Side chains at the interface of a minibinder and a MarR family regulator

An arginine on a target helix stands out at this site, because the starting binder meets it with a salt bridge, a hydrogen bond and an aromatic ring. The target is a DNA-binding MarR family transcriptional regulator from Microbacteriaceae, and the binder has 65 residues. All structures and binding effects here are computed, and none has been tested by experiment.

Target sequence: MGQESQADAVRQIEEALLTLRLGAGRGGPRPPWGDGPPPWAGGHGPGPLGARRRHDHEPHARGMHGGARIRLLEFLAGSSSGVGISEIAEAVEVDQPRASRLVADGAARGFVTRSVDPGDARKSVVTITDAGRQMLDTVRAGRTSAVTDALSGFTPDETALFAELLSRFAAAWPRPGR

Starting binder: SIRRILIALNFIFMYLDAEIDYLKEKIKENGGEEKKKAKKELSKVQDIKFDLETIYDDLLIEALQ

Predicted structure:
């Protein structure tokens, strides 16, 4: 029971961090170049000074999902059958030419296979390989390990409380650009 | 280190995503030369993001080995 409670808290923390769109352990909106907007983002950036509040439906955790290849593998692993390029482009949030390049890269690395749709020879069908699943599992385990390592100084009670508090904070956190 | 680079790239992705959203709105709200200019900039930013995402995934896998 203790190991399952710890695993639940770790998953809860991971989900909260994804909701915050700030990555594991990074905290608030502080960029790596200091406490403030970057020099090139003065009043022209897309932040609050750019009056971009009207985009309330923004995807918030793109960087925390990994790059496009990891997002491709996540999408394919969750699909019961092969998918086409347009579905991949939407799921990975790139245009179709970039989705096609992404699939070609994944195929060259052995993570996916690309074939022709038997019902429509003009369409590609993309599926994840065993090597692709294994690589995705490695990435997922690394995320869990990073959270677990960050909690190494926490008691089980502190971990459970932190997970609950972080989840509530993440659910209440305003959108980026503030 | 690789981990610090990954952290920095995540912040860069946040900025690039915001810039992409800004340019997409500029395209919707403008016509003529302004729209054409915004489309060209959007394509450049999207290429940069795509290339950095490729680097990010390669570095992530290396750091996990």
């Amino acid at each position: 029971m203790g190991q399952e409670s710890q695993a639940d808290a770790v998953r809860q923390i991971e989900e909260a961090l994804l909701t915050l769109r700030l990555g594991a352990g990074r905290g608030g909106p502080r960029p790596p170049w200091g406490d403030g907007p970057p020099p090139w983002a003065g009043g022209h950036g897309p932040g609050p000074l750019g009056a971009r509040r009207r985009h309330d439906h923004e995807p918030h955790a793109r960087g925390m999902h990994g790059g496009a290849r990891i997002r491709l593998l996540e999408f394919l692993a969750g699909s019961s059958s092969g998918v086409g390029i347009s579905e991949i482009a939407e799921a990975v949030e790139v245009d179709q030419p970039r989705a096609s390049r992404l699939v070609a890269d994944g195929a060259a690395r052995g993570f996916v296979t690309r074939s022709v749709d038997p019902g429509d020879a003009r369409k590609s069908v993309v599926t994840i390989t065993d090597a692709g699943r294994q690589m995705l599992d490695t990435v997922r385990a690394g995320r869990t390990s990073a959270v677990t390592d960050a909690l190494s100084g926490f008691t089980p009670d502190e971990t459970a409380l932190f997970a609950e508090l972080l989840s509530r904070f993440a659910a209440a956190w305003p959108r980026p650009g503030r | 280190s690789i981990r610090r680079i990954l952290i920095a790239l995540n912040f860069i992705f946040m900025y690039l995503d915001a810039e992409i959203d800004y340019l997409k709105e500029k395209i919707k709200e403008n016509g003529g030369e302004e729209k054409k200019k915004a489309k060209k900039e959007l394509s450049k930013v999207q290429d940069i993001k795509f290339d950095l995402e490729t680097i990010y995934d390669d570095l992530l896998i290396e750091a996990l080995q």

That arginine is the target's Arg98. The binder's second helix runs past it and Arg101, across the stretch from Gly67 to Arg71, and on to Met135 and Val139. Each round makes its swaps on the best design so far.

Round 1 makes D47K and K49R in the second helix. Against the starting design, the variant loses heavily on predicted affinity. The binder's Asp47 forms salt bridges with the target's Arg98 and Arg101, so lysine there probably turns attraction into repulsion. Position 49 stays positive beside the target's Arg62 and Arg71. The variant has no reliable pose, and the two effects cannot be separated.

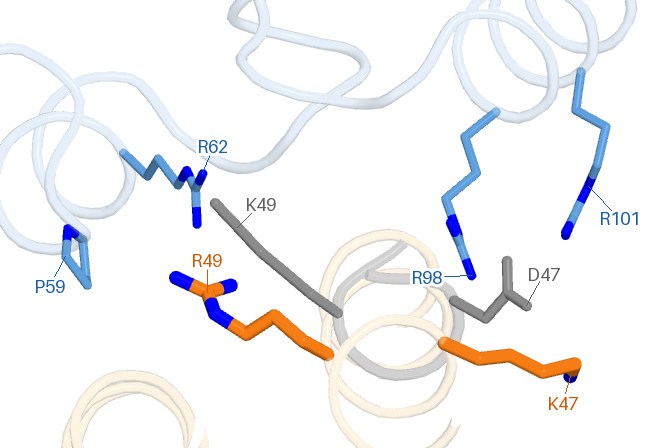
D47K and K49R with target Pro59, Arg62, Arg98 and Arg101; close-ups show old side chains in gray, new ones in orange and target residues in blue. Dashes in these pictures mark polar contacts in a single prediction; the discussion ignores those that don't recur across predictions.

Round 2 makes E25Q in the first helix, and the variant is predicted to bind about equally well. Neither side chain keeps a steady contact, which may be why the charge matters little, though the pose shifts.

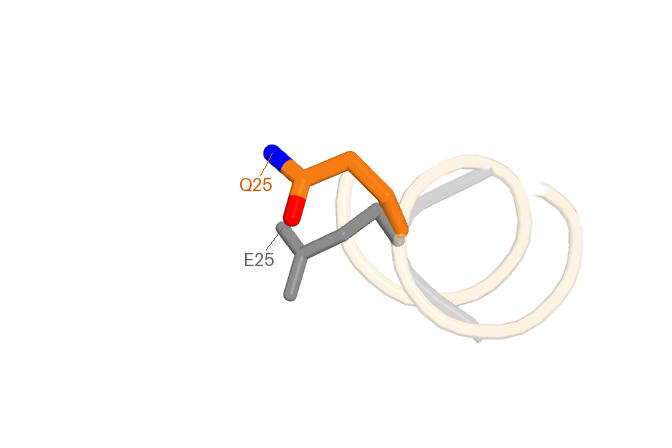
E25Q, with the old binder laid onto the new pose and no target residue close enough to draw.

Round 3 examines Y22E, also in the first helix. Predicted binding is essentially unaffected. Neither tyrosine nor glutamate steadily touches the target. Elsewhere the binder's Asp51 gains a salt bridge to the target's Arg101 while some packing is lost, perhaps an even trade.

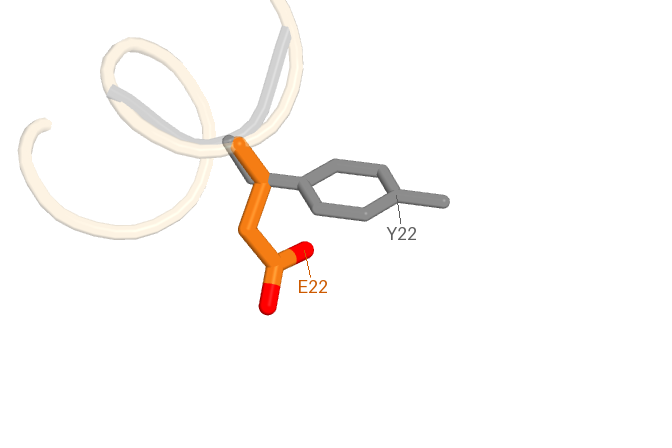
Y22E, with the old binder laid onto the new pose and no target residue near enough to show.

Round 4 pairs S43D with F50M in the second helix, and the variant wins on predicted affinity. Asp43 keeps the serine's backbone hydrogen bond to the target's Arg98 and adds a salt bridge. Met50 lies against the target's Arg98 and Leu102, without the ring's contact to Arg101. The binder's Asn10 and Tyr56 also gain hydrogen bonds to the target backbone. The added charge is a plausible cause, but neither swap is tested alone. Both carry forward.

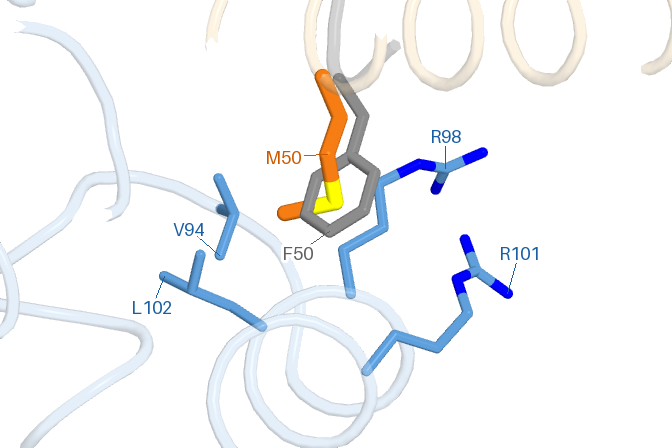
F50M with target Val94, Arg98, Arg101 and Leu102.

Round 5 makes E53H and D57Y. The variant is expected to bind far worse, and it settles into no dependable pose. The binder's Glu53 pairs with the target's Arg71, while Asp57 hydrogen bonds to the backbone of target Gly67, Arg69 and Ile70. A compact carboxylate suits such a cluster of backbone amides, and tyrosine probably cannot fit it. Histidine also gives up the negative charge at 53.

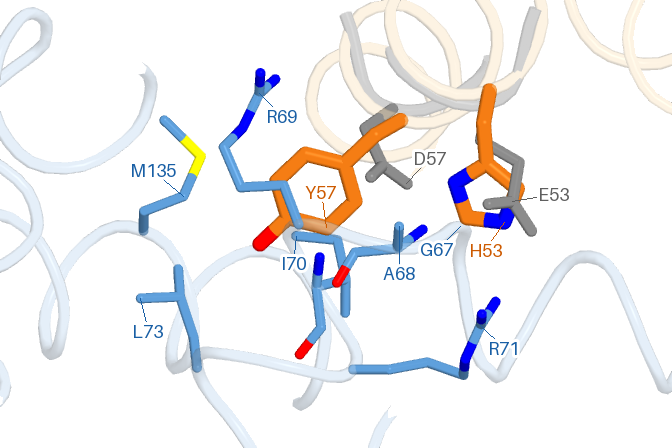
D57Y and E53H laid onto the earlier pose, with target Gly67 through Arg71, Leu73 and Met135.

Round 6 examines D17H and A18L in the first helix. Modeled binding is about unchanged. His17 trades the aspartate's faint contact with target Arg62 for a hydrogen bond to the backbone of target Gly25. Leu18 only grazes the target's Pro31, whereas alanine rests against Trp33. These contacts seem interchangeable.

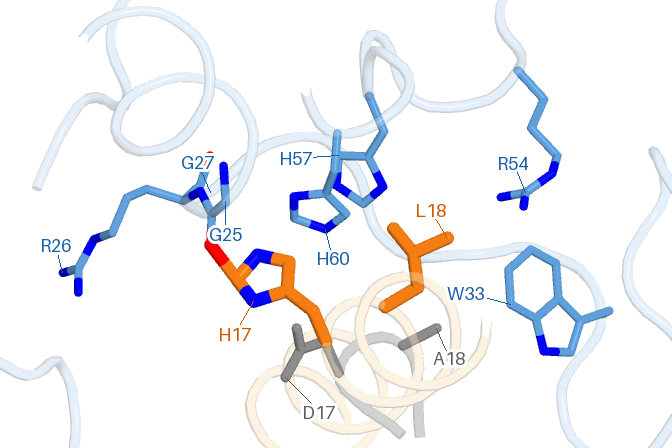
A18L and D17H with target residues including Gly25, Arg26 and Trp33.

Round 7 makes Y15M, which ties with the best design so far on predicted affinity. The binder's tyrosine leans on the target's Trp40, and methionine finds no lasting partner. That aromatic contact apparently contributes little.

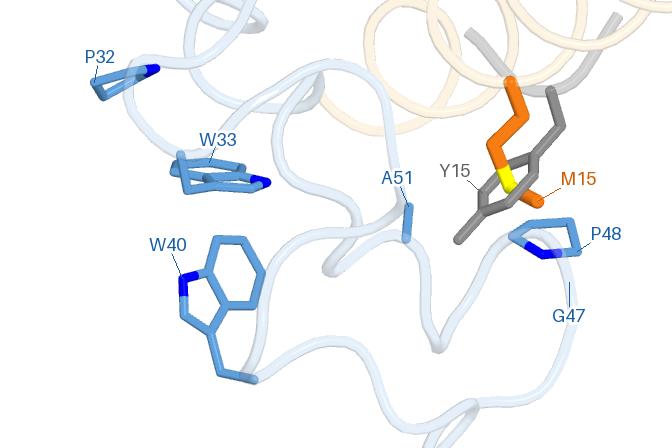
Y15M with target residues including Pro32, Trp33 and Trp40.

Round 8 makes Q46H and D47G, and the variant is predicted to bind much more weakly. The binder's Gln46 hydrogen bonds to the target's Arg98, and Asp47 bridges to Arg98 and Arg101. Their replacements hardly reach these arginines. Glycine also tends to destabilize a helix, so lost contacts and a looser helix may both contribute.

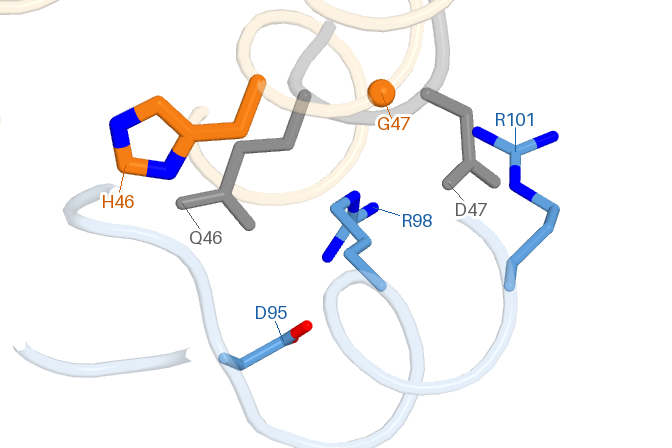
Q46H and D47G with target Asp95, Arg98 and Arg101.

Round 9 examines N10Q and M50F. Computed binding stays about the same. Gln10 loses the asparagine's hydrogen bond to the backbone of target Pro59 and only brushes Gly63. Phe50 regains contact with the target's Arg101. Either both changes are minor or they offset each other.

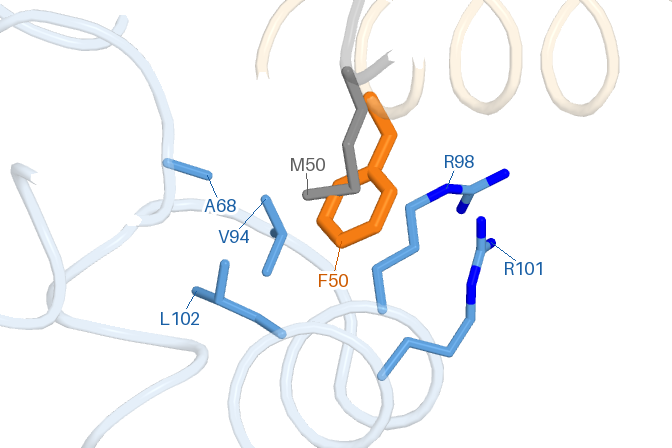
M50F with target Ala68, Val94, Arg98, Arg101 and Leu102.

Round 10 combines M50F with L60A, and the variant loses by a wide margin on predicted affinity. Phe50 makes the same contacts as in the previous round, where it is tolerated. Suspicion therefore falls on position 60, where leucine sits against the target's Val139 and alanine seems too short to reach.

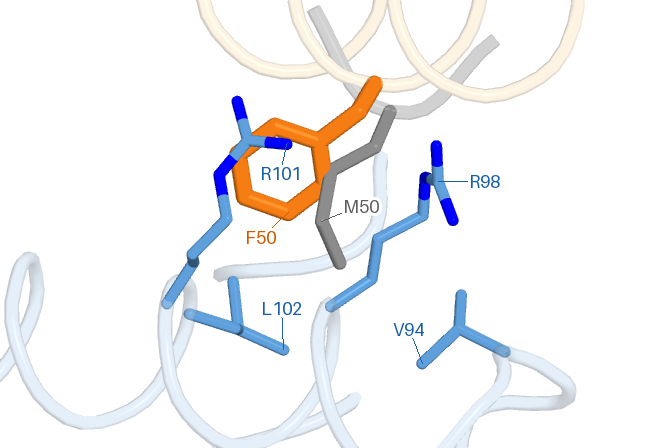
M50F with target Val94, Arg98, Arg101 and Leu102.

Round 11 makes L60K alone, and the variant is expected to bind worse. Lysine hydrogen bonds to the backbone of the target's Gly63 but leaves Val139, while the binder's Tyr56 loses its own bond to Gly63. Taken with the alanine result, this suggests that position 60 needs a sizable nonpolar side chain.

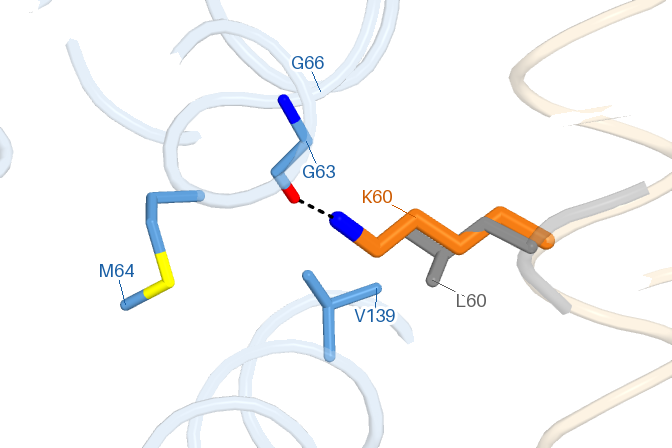
L60K with target Gly63, Met64, Gly66 and Val139.

Round 12 examines I7V and D47E. Predicted binding hardly changes. In the first helix, Val7 loses a marginal contact with the target's Pro59. Glu47 keeps the salt bridges to target Arg98 and Arg101, so charge appears to matter more than length at this position.

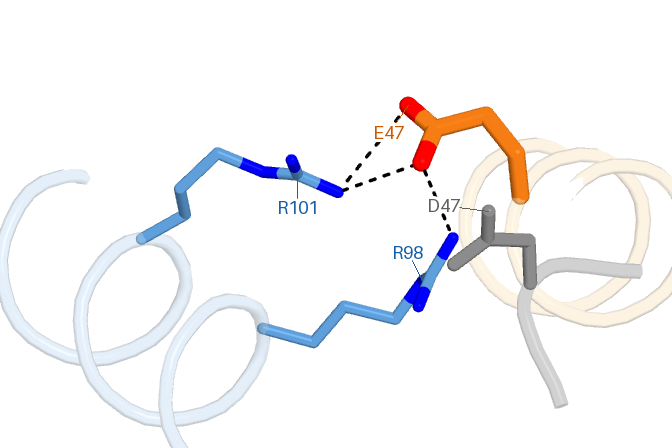
D47E with target Arg98 and Arg101.

Round 13 makes I61V near the end of the second helix, and it beats the best design so far on predicted affinity. Valine is one carbon smaller and still rests on the target's Met135. The binder's Thr54 gains contact with target Arg69, and Tyr56 loses contact with Gly66. The helix may seat more comfortably, though the contacts do not clearly explain the gain. The swap is kept.

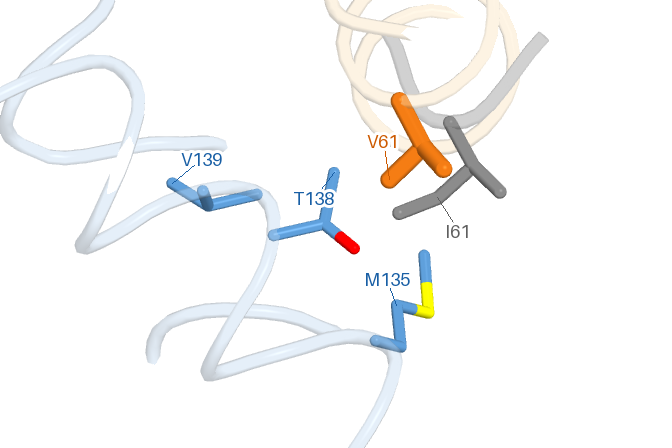
I61V with target Met135, Thr138 and Val139.

Round 14 makes Y15G and M50V, and the variant is predicted to bind better. By now Tyr15 has no steady target contact, and neither does glycine. Val50 holds the target's Arg98 and Leu102 but releases Arg101, which the methionine touches in the preceding design. The binder's Asp47 now lies against Arg101, Tyr56 returns to target Gly66, and Leu60 reaches target Met64, although Asp43 loses its backbone hydrogen bond. A smaller residue at 50 may let the helix settle closer, but the credit cannot be divided. Both swaps carry forward.

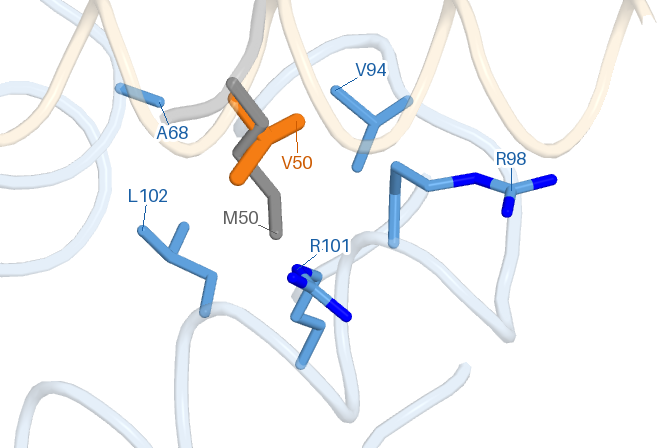
M50V with target Ala68, Val94, Arg98, Arg101 and Leu102.

Round 15 examines D57H. Predicted binding is sharply diminished, and no trustworthy pose emerges. This single swap isolates the aspartate that hydrogen bonds to the backbone of target Gly67, Arg69 and Ile70. Histidine, like tyrosine earlier, is bulkier and lacks the negative charge, so it probably cannot take over those bonds.

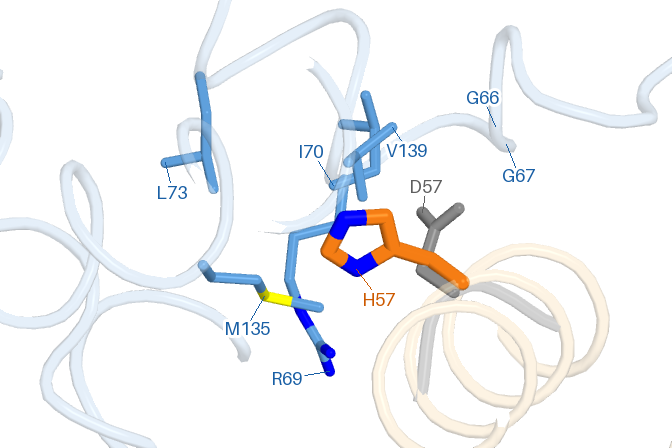
D57H laid onto the earlier pose, with target residues including Gly67, Arg69 and Ile70.

The best design overall comes from round 14 and carries Y15G, S43D, F50V and I61V. It is predicted to bind far better than the start, with a confidently modeled interface.

Final binder: SIRRILIALNFIFMGLDAEIDYLKEKIKENGGEEKKKAKKELDKVQDIKVDLETIYDDLLVEALQ

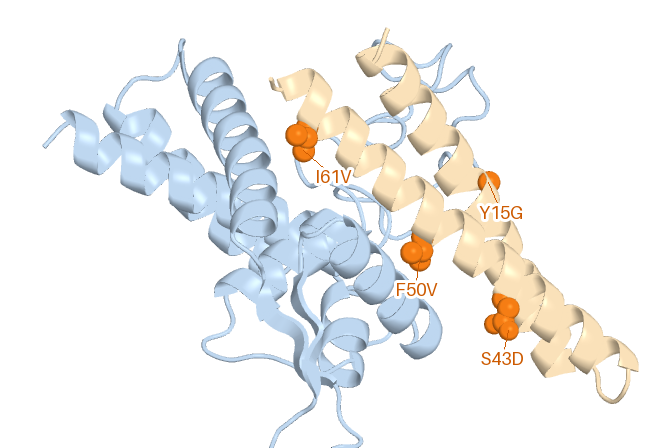
The final complex, with the target pale blue, the binder pale orange and side chains that differ from the start as orange spheres.

The predictions favor a binder whose second helix carries the interface, with acidic side chains facing the target's arginines. They favor aspartate at binder position 57 against the target backbone, and aspartate or glutamate at 47 between target Arg98 and Arg101. In the best model, the binder's Asp43 and Gln46 also hold Arg98, Asp51 pairs with Arg101, Glu53 with Arg62 and Arg71, and Asp58 with Arg69 and Arg109.

Nonpolar binder residues complete the fit: valine at 50 against target Leu102, valine at 61 on Met135, and leucines at 60 and 64 around Val139. The first-helix positions tried appear forgiving. The predictions argue against rings at 57, alanine or lysine at 60 and, on the evidence of paired swaps, losing the negative charge at 47.